Q: The target is an Imm50 family immunity protein from Rhodococcus, possibly a single domain of it.

Target sequence: MSWMDVLLDNRALRAVFGEVDPSLDDVDIHEVRLERDGGSLFLRLDLAEFPAVPPKKWVAQEANTVQIELELSSIHSLSIEGWGTERGARLGIQRNSNGLIELTCLNVPTITATGEWLSLRMMRAHKSLAR

Starting nanobody sequence: QVQLQESGGGLVQAGGSLRLSCAASGHTGSILAMGWFRQAPGKEREFVGAISWSGGSASYADSVKDRFTISRDNAKNTVYLEMNNLKPEDTAVYYCAALIVEDEDDGPFVSAMYWGQGTQVTVSS

In silico complex, binder last:
Amino acid sequence: MSWMDVLLDNRALRAVFGEVDPSLDDVDIHEVRLERDGGSLFLRLDLAEFPAVPPKKWVAQEANTVQIELELSSIHSLSIEGWGTERGARLGIQRNSNGLIELTCLNVPTITATGEWLSLRMMRAHKSLAR
Amino acid sequence: QVQLQESGGGLVQAGGSLRLSCAASGHTGSILAMGWFRQAPGKEREFVGAISWSGGSASYADSVKDRFTISRDNAKNTVYLEMNNLKPEDTAVYYCAALIVEDEDDGPFVSAMYWGQGTQVTVSS
Repeated sequence: MSWMDVLLDNRALRAVFGEVDPSLDDVDIHEVRLERDGGSLFLRLDLAEFPAVPPKKWVAQEANTVQIELELSSIHSLSIEGWGTERGARLGIQRNSNGLIELTCLNVPTITATGEWLSLRMMRAHKSLAR
Repeated sequence: QVQLQESGGGLVQAGGSLRLSCAASGHTGSILAMGWFRQAPGKEREFVGAISWSGGSASYADSVKDRFTISRDNAKNTVYLEMNNLKPEDTAVYYCAALIVEDEDDGPFVSAMYWGQGTQVTVSS
């Protein structure tokens, strides 16, 4: 079962990545944001993988990195530990036996969160010099 | 300008039923999903349920599972909430929410969440 099946709608990611699910095992988390209204956790991150057949605009921009923003809404529980400049987080997203979405990050930061609604809020490409 | 218009709220006795509707208009991008949230007095807004627009699969909060049903009419850009066996604990302002693509000439994908103004549901004992 793919983490992308947990999204309310995954068509934008499918349009870019096709049948390949981008890995969450080595993502770079740039922002963790909490909004009290709506009880939401936002993660803005760079994916480790770039699509094999990228959109023409991304090629024209010389992009090599896909950045997404995910929103986990109606948070029931949240723990965040550690924040720093380390790169390469292992992010896990799955629906648990209670029907809640469980989001975990095993590296720095260490994140454990549960919520009810997961959505893709932004997807764009950019050129990362770390590549 | 995107607008979400809720209707169908009101006063009902415990054990009763209500049907809420929410129509989306003024959007230029595709609707990705629509759903319902609620906010009781003195409490934070909480998720009730949502439905994927293309696939039609729905998910629900545990507190309303088996009592509430979400459906959509893609042609009318409308989501519905059928509420059965209502309890006083269901008393709240019910908000419609929609996740809609915000296309830009140069951007590959951006979506935004839109909210209705809410409709009051009151369940008397």

A: Every structure and every effect on binding here is predicted by a model, not measured in an assay.

Q: With each chain numbered sequentially, the first nanobody mutant is Ser54Leu + Ser57Arg + Val110Glu. In CDR2, Ser54 rests against the target's Arg11 and Ser57 has no steady contact. In CDR3, Val110 grazes the target's Arg121 and Met122. What happens to binding?

A: It likely goes up a great deal, and this becomes the best design so far. Leu54 still lies against Arg11, Glu110 remains a glancing contact, and Arg57 comes near the target's like-charged Arg95. The pose shifts: the binder's Phe47 meets the target's Ser74, and its Ser59 hydrogen-bonds to Glu116 and lies against Trp117, while its Phe37 and Met113 leave Trp117. The gain may come from this reseating, but no single swap can be credited.

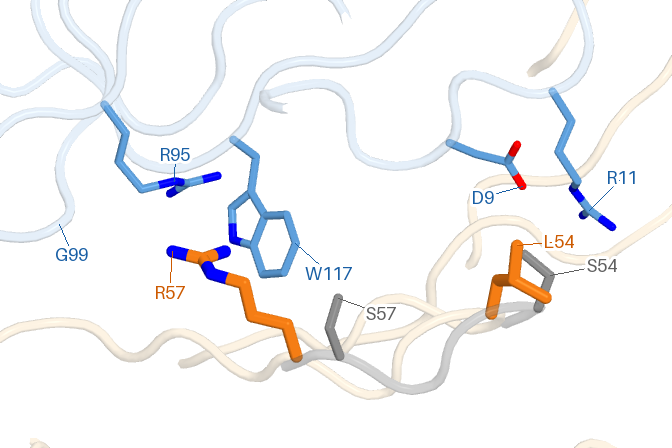
Ser54Leu and Ser57Arg near the target's Arg11, Arg95 and Trp117, with old side chains gray, new ones orange and target residues blue. Dashes in these pictures mark polar contacts in a single prediction; the text counts only contacts that most of the models share.

Q: Asp106 in CDR3 brushes the target's Pro55, Lys56 and Lys57. Would Asp106Ser be considered an affinity-maturing change?

A: No, it is predicted to erode affinity sharply. Ser106 keeps only a faint contact with Lys57. Such light contacts hardly explain the drop, though a negative charge beside the target's lysines may help even without a steady salt bridge.

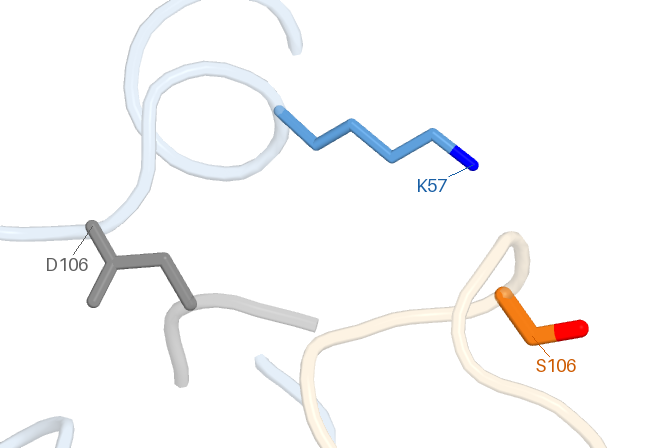
Asp106Ser by the target's Lys57, with the old binder laid onto the new pose.

Q: Ser111 in CDR3 hydrogen-bonds to the backbone of the target's Leu120, and its own backbone bonds to the target's Arg121. Does Ser111Glu enhance binding?

A: No, modelled binding falls steeply, and the mutant finds no reliable pose. Where the backbones run this close, there is probably room for a small hydroxyl but not a long, charged side chain.

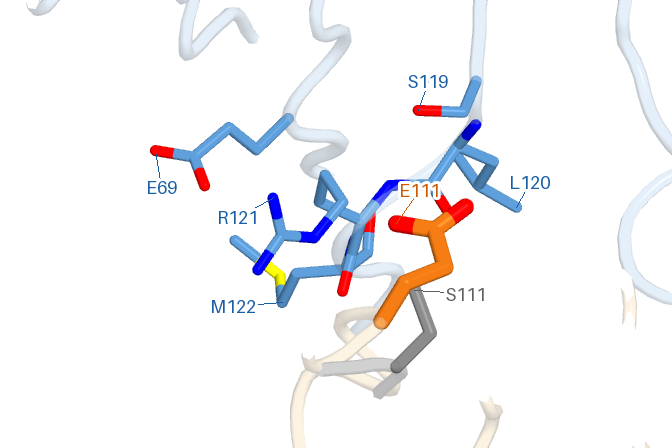
Ser111Glu near the target's Glu69, Leu120 and Arg121, with the mutant laid onto the earlier design's pose.

Q: Take Ser52Met + Leu54Glu + Ser111Glu. In CDR2, Ser52 skims the target's Leu8 and Trp117, and Leu54 leans on its Arg11, while Ser111 bonds to Leu120 and Arg121 as before. Compared with the best design so far, has binding improved?

A: No, predicted binding has declined greatly, again without a trustworthy pose. Ser111Glu does that on its own, so this says little about the CDR2 swaps.

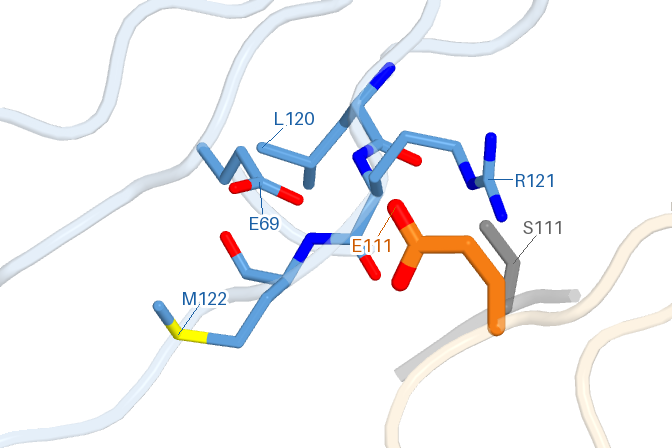
Ser111Glu of the combined mutant, laid onto the earlier design's pose, near the target's Glu69, Leu120 and Arg121.

Q: Now Arg57Asn + Ser59Asn + Glu110Pro. The binder's Arg57 sits near the target's Arg95, Ser59 in CDR2 bonds to Glu116 and rests on Trp117, and Glu110 grazes Arg121 and Met122. Is it correct to say this outperforms the best design so far?

A: No, it is predicted to underperform by a wide margin, and its placement on the target is uncertain. Proline might distort CDR3 between Phe109 and Ser111, which both pair with the target's backbone, but the swaps cannot be separated.

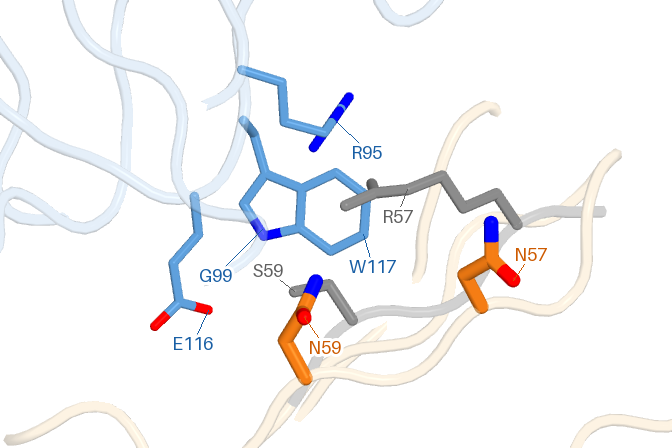
Ser59Asn and Arg57Asn near the target's Arg95, Glu116 and Trp117.

Q: Pro108 in CDR3 lightly touches the target's Trp58 and Met123. Will the target be bound less tightly after Pro108Val?

A: No, it is expected to be bound more tightly, and the swap is kept. Val108 makes only light contact with Lys57, Trp58 and Met123, but the binder's Asp106 gains a hydrogen bond to the backbone of the target's Lys57. Removing proline's ring may let the loop settle against this helix.

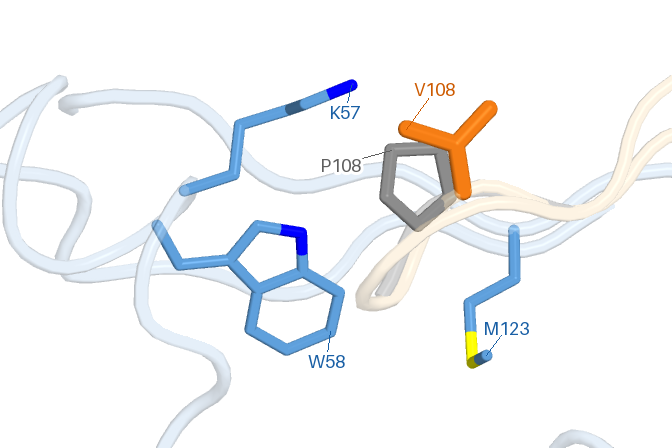
Pro108Val beside the target's Lys57, Trp58 and Met123.

Q: Met113 in CDR3 just reaches the target's Arg121. What happens to binding in the Met113Arg mutant?

A: It likely goes up, making this the best design so far. Arg113 forms a salt bridge with the target's Glu71 and a hydrogen bond with its Ser73. A long, positive side chain seems to suit this polar patch of strand, which methionine leaves unused.

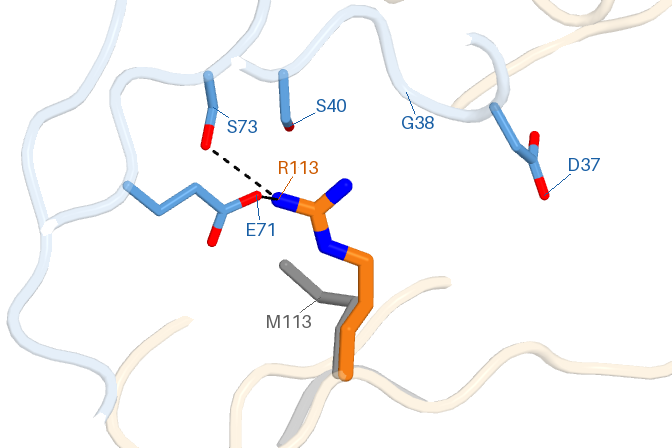
Met113Arg near the target's Asp37, Glu71 and Ser73.

Q: Consider Ser59Ile + Leu99Ala + Phe109Leu. Ser59 now both bonds to and rests on the target's Trp117, and Leu99 in CDR3 lies against its Arg121. Phe109 nestles among the target's Ala12, Leu120, Arg121 and Met123, pairing backbones with Met123. Would this count as affinity maturation?

A: No, computed affinity erodes heavily. Ile59 touches Glu116 and Trp117 without the hydrogen bond, and Ala99 has no lasting contact. Leu109 keeps the backbone bond, Ala12 and Leu120, but no longer packs against Arg121 or Met123. Elsewhere, the binder's Glu44 leaves the target's Arg36 and its Phe47 leaves Trp117. Thinner packing is a plausible cause, though this mutant cannot show which swap matters most.

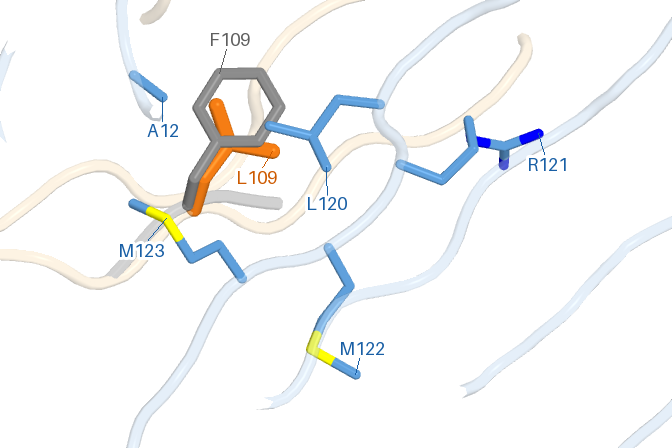
Phe109Leu of the combined mutant among the target's Ala12, Leu120, Arg121 and Met123.

Q: Ser111 still bonds to the target's Leu120 backbone and Arg121, and its side chain now bonds to Arg121 too. Does Ser111Gly enhance binding?

A: No, it reduces predicted binding. Gly111 keeps the bonds made by its backbone but loses those of the hydroxyl, and the binder's Ser59 loses its bond to the target's Trp117. Serine appears to fit because it is both small and polar: glycine offers too little and glutamate probably too much.

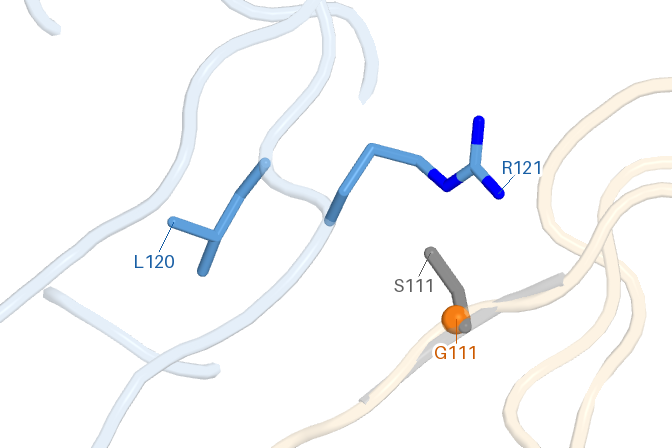
Ser111Gly beside the target's Leu120 and Arg121.

Q: In Ser52Gly + Leu99Met + Asp105Gly, the outgoing Ser52 rests on the target's Trp117, Leu99 lies against its Arg121, and Asp105 in CDR3 forms a salt bridge with its Lys57. Is binding improved over the best design so far?

A: No, it declines sharply in the model. Met99 still meets Arg121, but neither glycine holds a contact. The binder's Ser59 and Ser111 also lose hydrogen bonds, to Trp117 and Arg121 respectively. The missing salt bridge and looser loops could both contribute, but their shares are unknown.

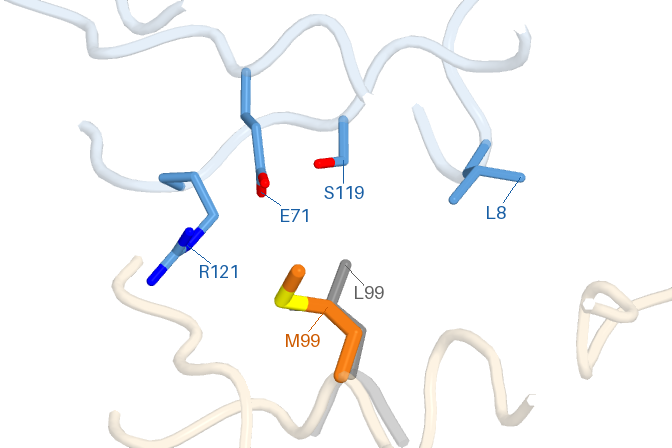
Leu99Met near the target's Glu71, Ser119 and Arg121.

Q: Leu32 in CDR1 sits against the target's Asp9. Is it correct to say that Leu32Gly outperforms the best design so far?

A: No, it is expected to underperform by a lot. Gly32 only skims the target's Leu8, Asp9 and Arg11. The binder's Phe109 picks up Met122, but the Ser59 bond to Trp117 and the Asp105 salt bridge to Lys57 disappear. Leucine's bulk may brace the binder in a way that supports distant contacts.

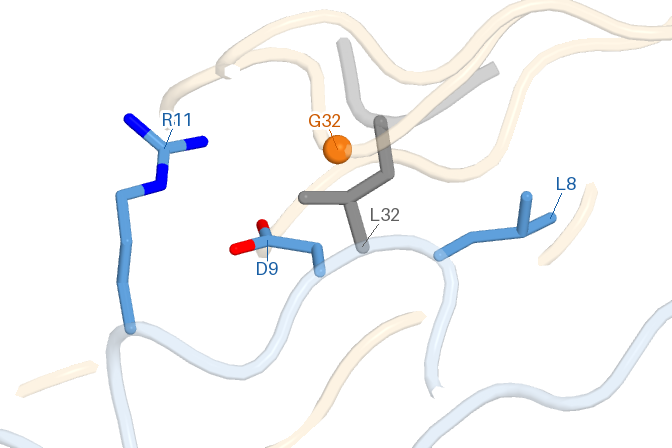
Leu32Gly near the target's Leu8, Asp9 and Arg11.

Q: The binder's Val108 brushes the target's Lys57, Trp58 and Met123. Will the target be bound less tightly after Val108Ile?

A: No, about equally tightly by prediction, so valine stays. Ile108 only grazes Met123. This fits the idea that replacing proline helps through loop shape, with extra bulk adding little.

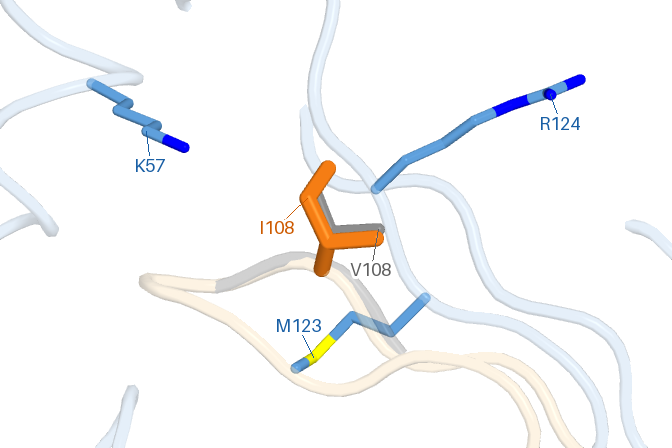
Val108Ile near the target's Lys57, Met123 and Arg124.

Q: Gly107 in CDR3 lies lightly against the target's Val16, Pro55, Trp58, Met123 and Arg124. What happens to binding with Gly107Ala?

A: It likely goes down. Ala107 presses on the target's Lys57, and its backbone bonds to Trp58. However, the binder's Asp106 loses its bond to the Lys57 backbone, Ser111 loses one to Arg121, and Ser59 slips off Trp117. Even a methyl group may nudge this closely surrounded loop enough to cost more than it gains.

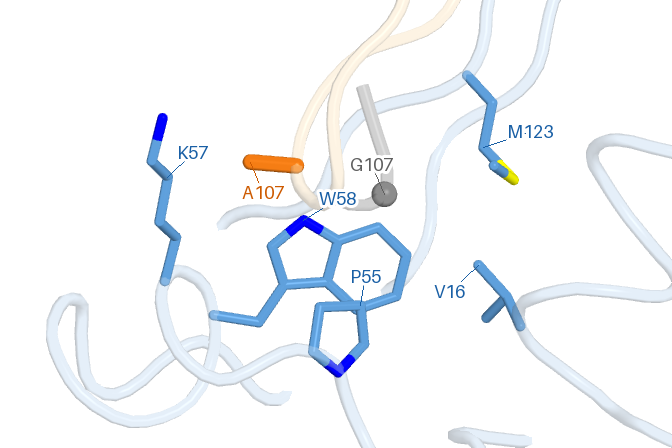
Gly107Ala among the target's Val16, Pro55, Lys57, Trp58 and Met123.

Q: The binder's Phe109 is set among the target's Ala12, Leu120, Arg121 and Met123, with a backbone bond to Met123. Would Phe109Leu alone mature affinity?

A: No, predicted affinity drops steeply. Leu109 keeps the backbone bond but packs against only Ala12 and Leu120. The binder's Ser111 trades its bond to the Leu120 backbone for one to the Arg121 backbone, and its Ser52 and Ser59 lose contacts with Trp117. The broad aromatic ring seems to fill this space between helix and strand as leucine cannot. This swap could by itself account for the loss in Ser59Ile + Leu99Ala + Phe109Leu.

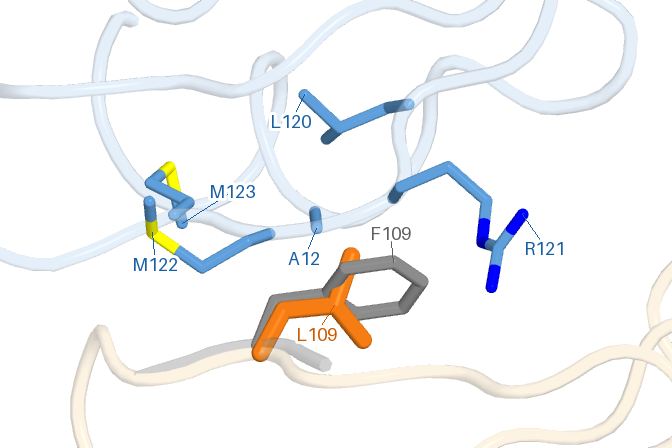
Phe109Leu alone among the target's Ala12, Leu120, Arg121 and Met123.

Q: The binder's Leu54 leans on the target's Arg11. Does Leu54Ile enhance binding?

A: No, modelled binding is essentially unaltered, and leucine stays. Ile54 touches Arg11 more lightly, which suggests that close packing here is not critical.

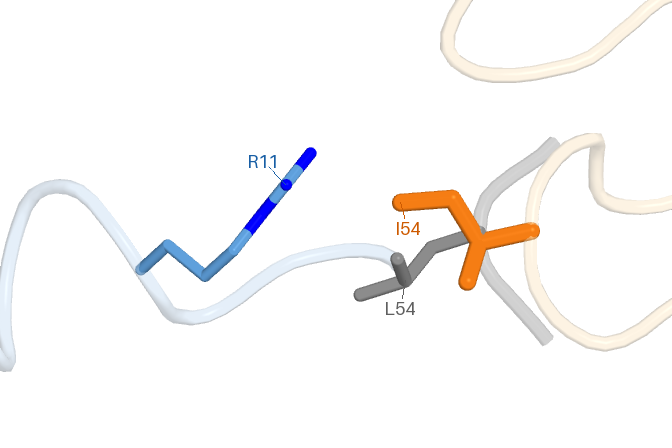
Leu54Ile beside the target's Arg11.

Q: Which design comes out best overall?

A: The one carrying Ser54Leu + Ser57Arg + Pro108Val + Val110Glu + Met113Arg. It is predicted to bind far better than the starting nanobody, with a confidently modelled interface.

Final sequence: QVQLQESGGGLVQAGGSLRLSCAASGHTGSILAMGWFRQAPGKEREFVGAISWLGGRASYADSVKDRFTISRDNAKNTVYLEMNNLKPEDTAVYYCAALIVEDEDDGVFESARYWGQGTQVTVSS

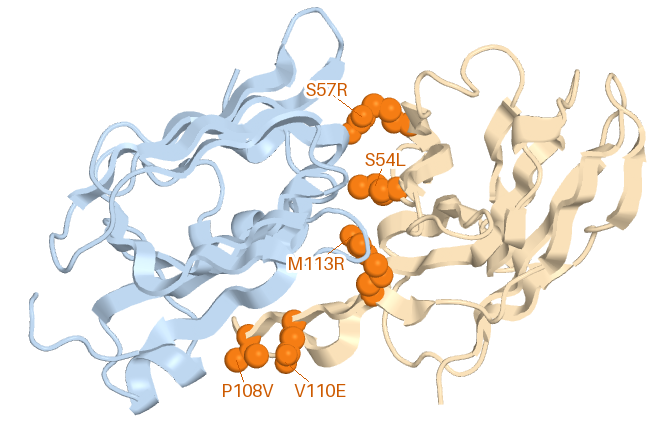
The whole final complex, with the target pale blue, the binder pale orange and the side chains that differ from the start as orange spheres.

Q: What does this target want from a binder?

A: The predictions favor a CDR3 that pairs with the target's strand from Leu120 to Met123, with an aromatic ring at binder position 109 and a small hydroxyl at 111. They also favor glycine at 107, and valine or isoleucine over proline at 108.

Around that core, they favor matched charges: Asp105 and Asp106 by the target's Lys57, and Arg113 reaching its Glu71 and Ser73. The final model also pairs the binder's Glu110 with the target's Arg124, and framework Glu44 and Arg45 with its Arg36 and Asp37, though none of these binder residues is tested alone. Leu32 braces against the target's Asp9, while the binder's Phe47, Ala50, Ser52 and Ser59 cover Trp117. Position 54 accepts leucine or isoleucine.

The predictions argue against shrinking Leu32 or Phe109, trading Asp106 for serine, adding even a methyl at 107, and replacing Ser111 with glycine or, above all, glutamate.